The target, 1,6-anhydro-N-acetylmuramyl-L-alanine amidase AmpD from Pseudomonadota: MLAKQGVAPKNTHWAIDQDGWCAGATQLPSPNYGVRPAASEISLIVLHNISLPAGQFGGGYIQDLFLNRLNCDLHPSFNDLRELKVSAHFLILRDGSLLQCVSTLARAWHAGVSAFEGRSGCNDFSIGIELEGSDEIAFEAQQYQTLAALCRALLQRFAIQHIVGHNEIAPGRKTDPGPCFDWQHLQTLLQD

The starting design, a 63-residue minibinder: MTVAEMVRVVRELGGDVSEENDPGRVAERAAEALRALGYPSAEAVPDPVRRRQVRDIYRWAEW

Predicted structure:
Amino acid sequence: MLAKQGVAPKNTHWAIDQDGWCAGATQLPSPNYGVRPAASEISLIVLHNISLPAGQFGGGYIQDLFLNRLNCDLHPSFNDLRELKVSAHFLILRDGSLLQCVSTLARAWHAGVSAFEGRSGCNDFSIGIELEGSDEIAFEAQQYQTLAALCRALLQRFAIQHIVGHNEIAPGRKTDPGPCFDWQHLQTLLQD
Amino acid sequence: MTVAEMVRVVRELGGDVSEENDPGRVAERAAEALRALGYPSAEAVPDPVRRRQVRDIYRWAEW
Repeated sequence: MLAKQGVAPKNTHWAIDQDGWCAGATQLPSPNYGVRPAASEISLIVLHNISLPAGQFGGGYIQDLFLNRLNCDLHPSFNDLRELKVSAHFLILRDGSLLQCVSTLARAWHAGVSAFEGRSGCNDFSIGIELEGSDEIAFEAQQYQTLAALCRALLQRFAIQHIVGHNEIAPGRKTDPGPCFDWQHLQTLLQD
Repeated sequence: MTVAEMVRVVRELGGDVSEENDPGRVAERAAEALRALGYPSAEAVPDPVRRRQVRDIYRWAEW
């Protein structure tokens, strides 16, 4: 878990606009979102890993899942994803490319049944960031660079209090971003 | 599975969940209701048709 950092970002390339879209991201709008509760603060960043198929990268299947166009006949492991409607606000690919699927002002469907500091339903008040990755493989340097730049922009735009893993809001159920995610590295980048 | 189907499954098992325009939120609340009814997993549901429906709800809610 990372608490709020003291240095604000100076690079407007990543700025979050009035409609909740990050300038530095490729927009890939997902239909899988809802409305946040009225007067909801956006106070939490939740980090995830995702790979489809598990441990495999670059197929474009994560984007297909978030857009409801994944061909589930392509791999046996996709059968459990049939009819599933999920999303994240952001997806960071292995090469560090940043995609944005949901406005930060909208409720993405990334956390599932969850709680943080006694408050349930983390989708209501959080921003979900998926890192293309797994529990077994180290994340790439360019993914950390993009993540840090994005987190700085989010800290500038919203009163973010914590950056946590999915495993922290759904303990026992989820493991991501997993043991290969270097929290200290992210912390160091955010202090710069 | 649709929002209407999730709501119906929960009600037929003896619970309730509000129908609303956010399938993700409905799935989350449906899972909470099923747990309170004594179905913490699909395997707790004896009827095979209902078991598959409950499995789909949990798969969605526990993403």

The site consisted largely of target loops. The binder's second helix and the loop before it met a mostly polar patch around the target's Arg107, Trp109, Asn123 and Asp124. The end of its third helix lay against the target's Asp80, Leu84, Lys85, Val113 and Arg173, and its terminal residue reached into a largely nonpolar pocket.

All structures and binding outcomes described here were predicted by computation, not measured. Each mutant was compared with the parent, meaning the best design up to that point.

## Mutant 1: W63Q

The binder's terminal Trp63 rested in the pocket formed by the target's Ile50, Leu65, Leu84, Val86 and His110, with its backbone hydrogen-bonded to Arg173. The thing to know about W63Q is that it greatly weakened the predicted interaction, so the parent stayed. The mutant could not be placed reliably. Glutamine, smaller and more polar, probably could not replace the broad indole ring.

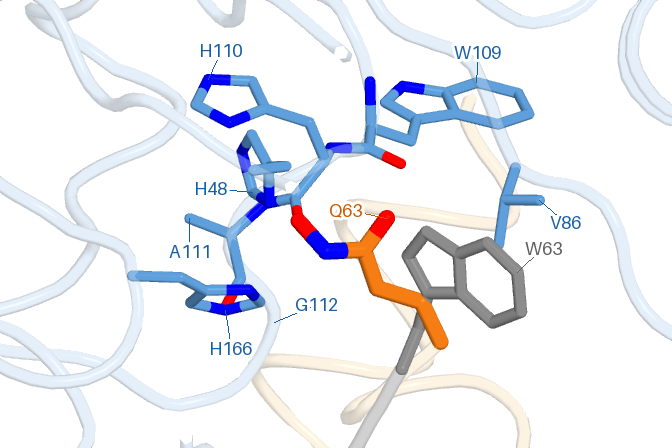
W63Q, with the old side chain in gray, the new one in orange and target residues, including Val86, Trp109 and His110, in blue. Only one of the repeated predictions is pictured each time, with dashes for its possible hydrogen bonds; the text goes by what most predictions agree on, which may be fewer bonds.

## Mutant 2: E28K

Glu28, on the binder's second helix, formed a salt bridge with the target's Arg107, hydrogen-bonded to Asn123 and lay against Gly112. For the E28K mutant, modelled binding was far worse, and the swap was dropped. No dependable binding mode emerged. Reversing the charge likely turned attraction to Arg107 into repulsion.

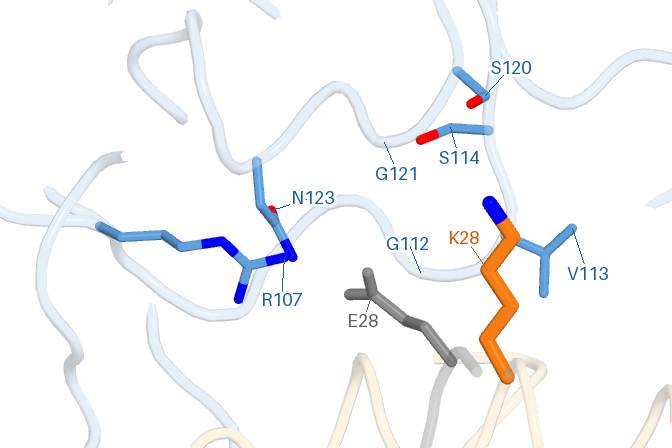
E28K beside the target's Arg107, Gly112, Val113 and Asn123.

## Mutant 3: R25I

On the same helix, Arg25 paired with the target's Asp124 and hydrogen-bonded to the backbone of Val35, while resting against the like-charged Arg107. All told, the R25I mutant was predicted to bind more weakly, and it was set aside. Isoleucine kept only the packing against Arg107. The lost polar bonds apparently outweighed any relief from separating the positive charges.

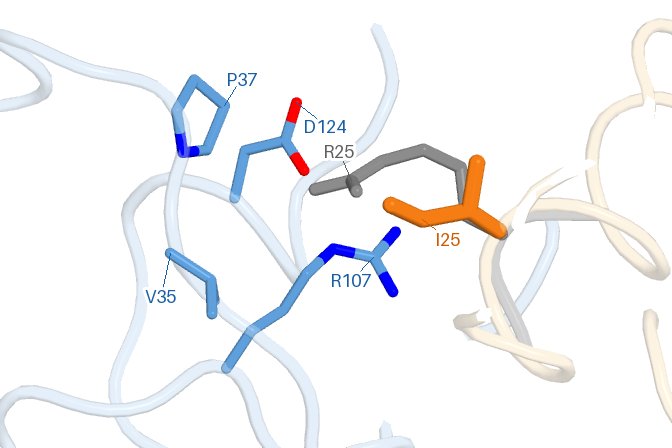
R25I among the target's Val35, Pro37, Arg107 and Asp124.

## Mutant 4: A61V

Ala61, on the binder's third helix, shared a backbone-to-backbone hydrogen bond with the target's Val113. A61V came out as a large regression from the parent in computed binding and was not kept.

Valine retained that bond, added packing against Val113 and made a backbone hydrogen bond to the target's Arg173, while the binder's Trp63 backbone gained one to the target's Lys174. However, binder Glu28 lost its contact with target Gly112, and binder Trp63 with target His110. The branched side chain, which also suits helices less well, may have shifted its neighbours out of place.

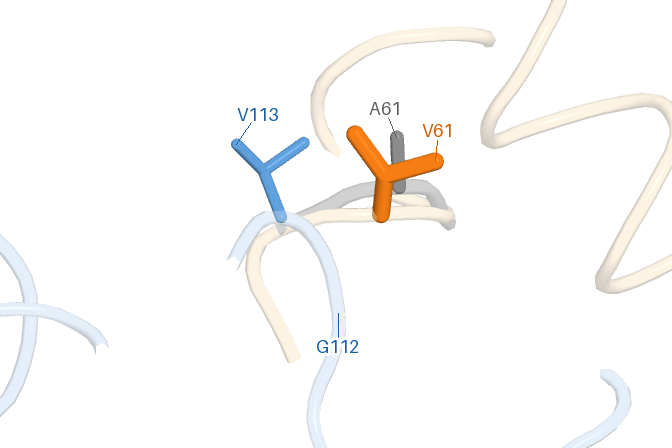
A61V next to the target's Gly112 and Val113.

## Mutant 5: W63R

This swap put arginine in place of the binder's pocket-filling Trp63. The thing to know about W63R is that it sharply weakened the modelled interaction, leaving the parent in place. The mutant's position on the target was uncertain. Arginine is long, but its charged tip was probably a poor match for the pocket's nonpolar walls.

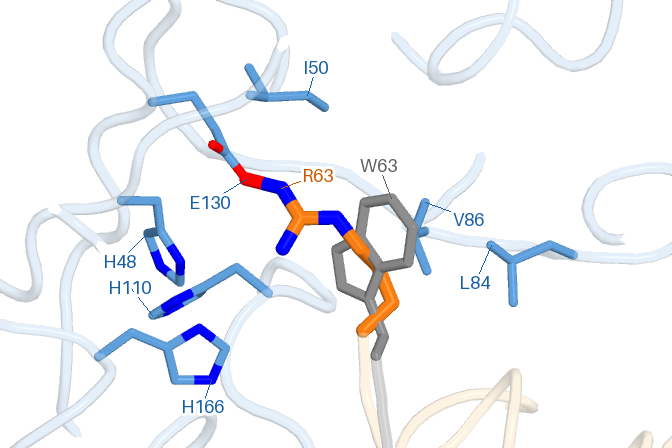
W63R with the target's Ile50, Leu84, Val86, His110 and Glu130.

## Mutant 6: A61L

Leucine replaced the binder's Ala61, whose backbone bonded to that of the target's Val113. For the A61L mutant, predicted binding was far worse, and alanine stayed.

Leucine touched Val113 and made a backbone hydrogen bond to the target's Arg173, but the bond to Val113 disappeared. The binder's Trp60 traded target Leu84 for Trp109, and its Glu28 and Glu62 lost their packing against target Gly112 and Arg173, respectively. Since leucine suits helices well, crowding was the likelier explanation for both swaps at this position.

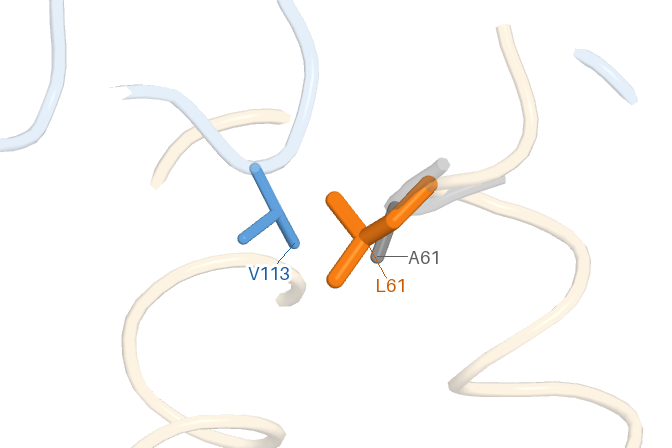
A61L alongside the target's Val113.

## Mutant 7: W60K

Trp60, on the binder's third helix, lay across the target's Leu84 and Lys85 and hydrogen-bonded to the Lys85 backbone. All told, the W60K mutant was predicted to bind more strongly, and it became the parent.

Lysine kept the Leu84 contact and the hydrogen bond but no longer packed against Lys85. A flexible hydrocarbon stem ending in a hydrogen-bond donor seemed sufficient here, although the contacts did not explain why it did better.

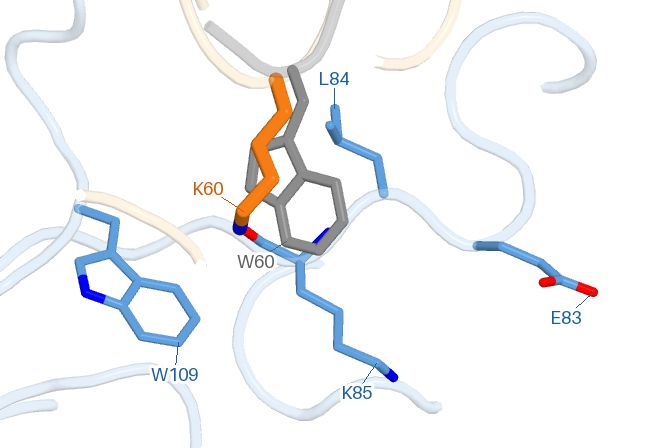
W60K near the target's Glu83, Leu84, Lys85 and Trp109.

## Mutant 8: R35F

Arg35, on the binder's second helix, only grazed the target's Val113. R35F registered as a steep regression in predicted binding and was discarded. No trustworthy placement was found. So slight a contact could not account for the loss; the arginine may have mattered to the binder's own fold or charge balance.

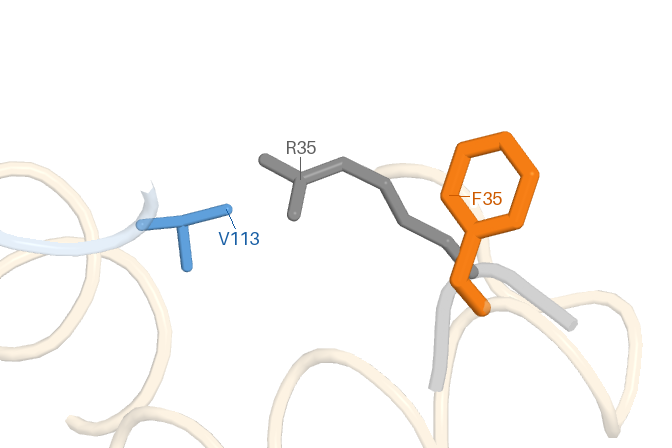
R35F and the target's Val113.

## Mutant 9: E28W

Tryptophan replaced the binder's Glu28, the partner of the target's Arg107, Gly112 and Asn123. The thing to know about E28W is that it severely weakened the computed interaction, so glutamate remained. The mutant had no well-defined position on the target. As with lysine, losing the carboxylate was a likely cause, perhaps compounded here by bulk.

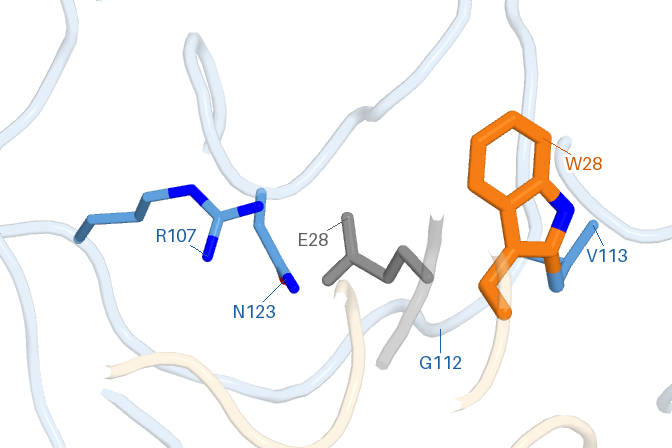
E28W amid the target's Arg107, Gly112, Val113 and Asn123.

## Mutant 10: E62D

Glu62, at the end of the binder's third helix, leaned on the target's Arg173 and hydrogen-bonded to it through its own backbone. For the E62D mutant, modelled binding was better, and the swap joined W60K in the parent.

Aspartate kept those contacts. The binder's Trp63 also regained its backbone hydrogen bond to Arg173, seen in the starting design but missing from the immediate parent. The shorter acid may have let the terminus settle more closely against the target.

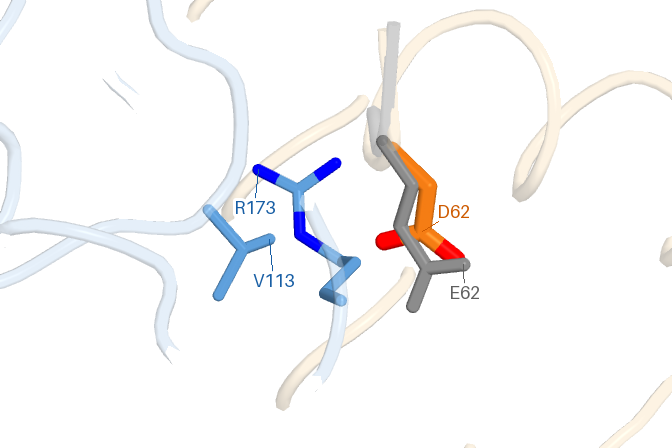
E62D with the target's Val113 and Arg173.

## Mutant 11: E28T

In this parent, the binder's Glu28 touched the target's Val113 as well as Arg107, Gly112 and Asn123. All told, the E28T mutant was expected to bind far more weakly, and it was dropped. Its placement was unreliable. Threonine is small and polar, so bulk alone could not explain the losses at this position. Each replacement lacked the negative charge that probably held Arg107.

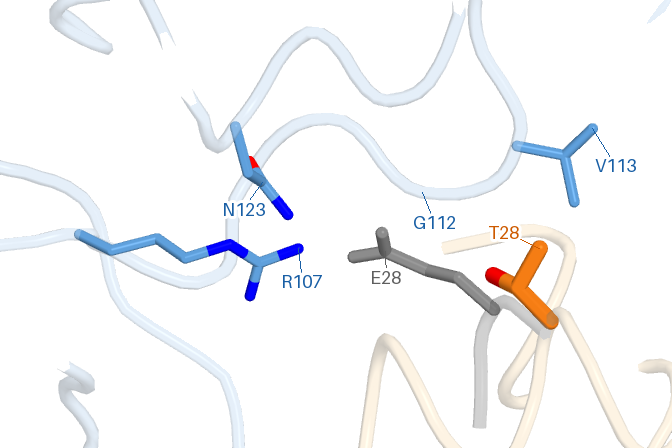
E28T close to the target's Arg107, Gly112, Val113 and Asn123.

## Mutant 12: P23E

Pro23, at the start of the binder's second helix, rested on the target's Trp109. P23E came out as an improvement in predicted binding and was carried forward with W60K and E62D. Glutamate preserved the Trp109 contact and added a salt bridge to the target's Lys85. That charge pair, gained without giving up the packing, was the likely benefit.

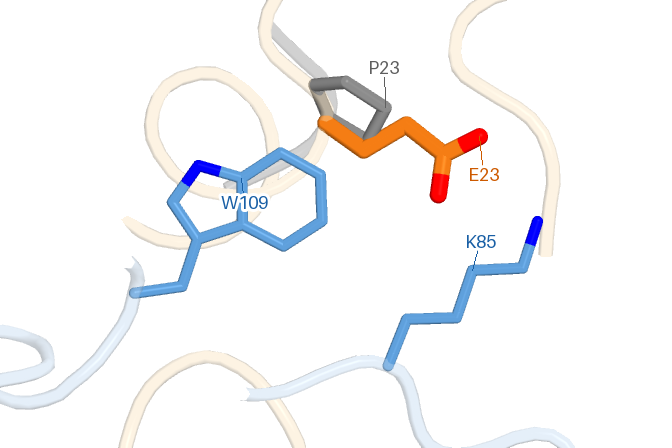
P23E beside the target's Lys85 and Trp109.

## Mutant 13: W63R

The W63R swap recurred on the updated parent, whose Trp63 still contacted the target's Ile50, Leu65, Leu84, Val86 and His110. The thing to know is that it again greatly weakened the predicted interaction, and tryptophan stayed.

This time the arginine could be placed. It touched the target's Val86 and His110, hydrogen-bonded to the His110 backbone and formed a salt bridge with Glu130, while its backbone bonded to Lys174 instead of Arg173. These polar gains apparently could not repay the lost packing against Ile50, Leu65 and Leu84.

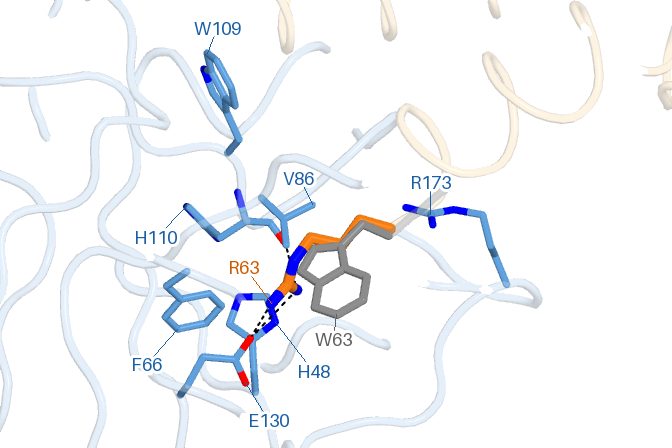
W63R among the target's Val86, His110, Glu130 and Arg173.

## Mutant 14: E32L

Glu32, on the binder's second helix, lay against the target's Val113. For the E32L mutant, computed binding was about the same, and the parent was retained. Leucine made the same contact, suggesting that this packing did not depend on charge.

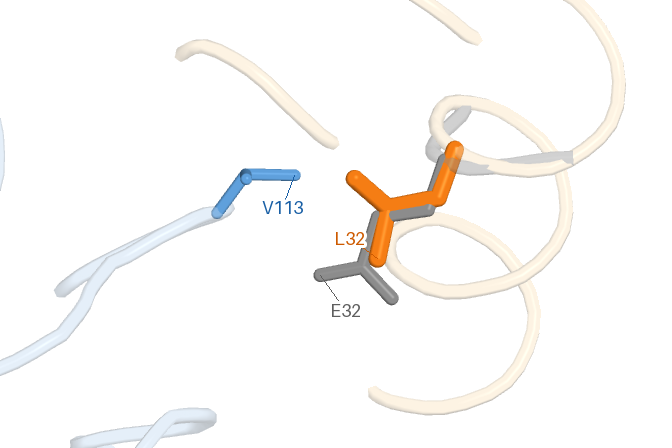
E32L next to the target's Val113.

## Mutant 15: A31G

The binder's neighbouring Ala31 only brushed the target's Val113. All told, the A31G mutant was predicted to bind much as the parent did, and it was not adopted. Glycine made no lasting contact with the target, so the alanine methyl group had probably contributed little.

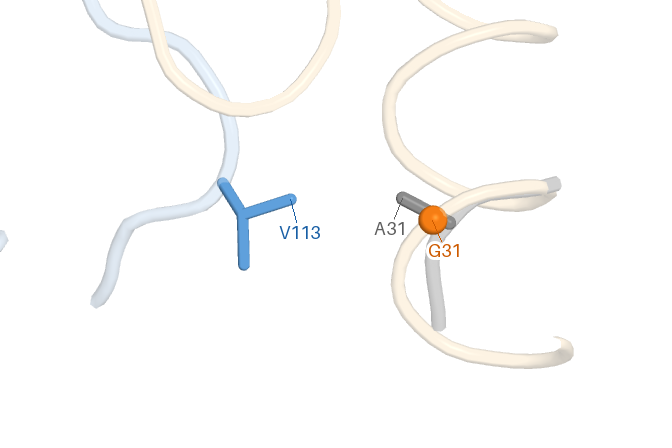
A31G with the target's Val113.

## The resulting design

The best design carried P23E, W60K and E62D. It was predicted to bind far better than the start, with a confidently modelled interface.

Its sequence: MTVAEMVRVVRELGGDVSEENDEGRVAERAAEALRALGYPSAEAVPDPVRRRQVRDIYRKADW

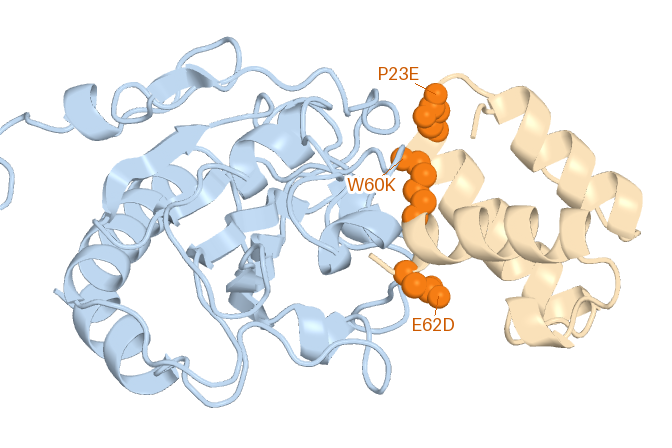
The whole final complex, with the target in pale blue, the binder in pale orange and the side chains changed by P23E, W60K and E62D as orange spheres.

## What the target wants from a binder

The predictions favoured a large aromatic anchor supported by matched charges. Binder position 63 did best as tryptophan, filling the pocket of the target's Ile50, Leu65, Leu84, Val86 and His110. On the second helix, they favoured glutamate at 28 for the target's Arg107 and Asn123, arginine at 25 for its Asp124 and Val35, and glutamate at 23 for its Lys85.

On the third helix, they preferred lysine to tryptophan at 60, a small alanine at 61 beside the target's Val113, and aspartate to glutamate at 62 beside its Arg173. The binder's Asp22 and Arg59 formed salt bridges with the target's Arg107 and Asp80, respectively, but were never varied. Binder positions 31 and 32 each tolerated the swap tried.

The predictions argued against glutamine or arginine at 63, removing the acid at 28, adding bulk at 61, and the nonpolar swaps tried at 25 and 35. New contacts alone were a poor guide: at 61 and 63, mutants that gained some while losing established packing were predicted to bind much more weakly.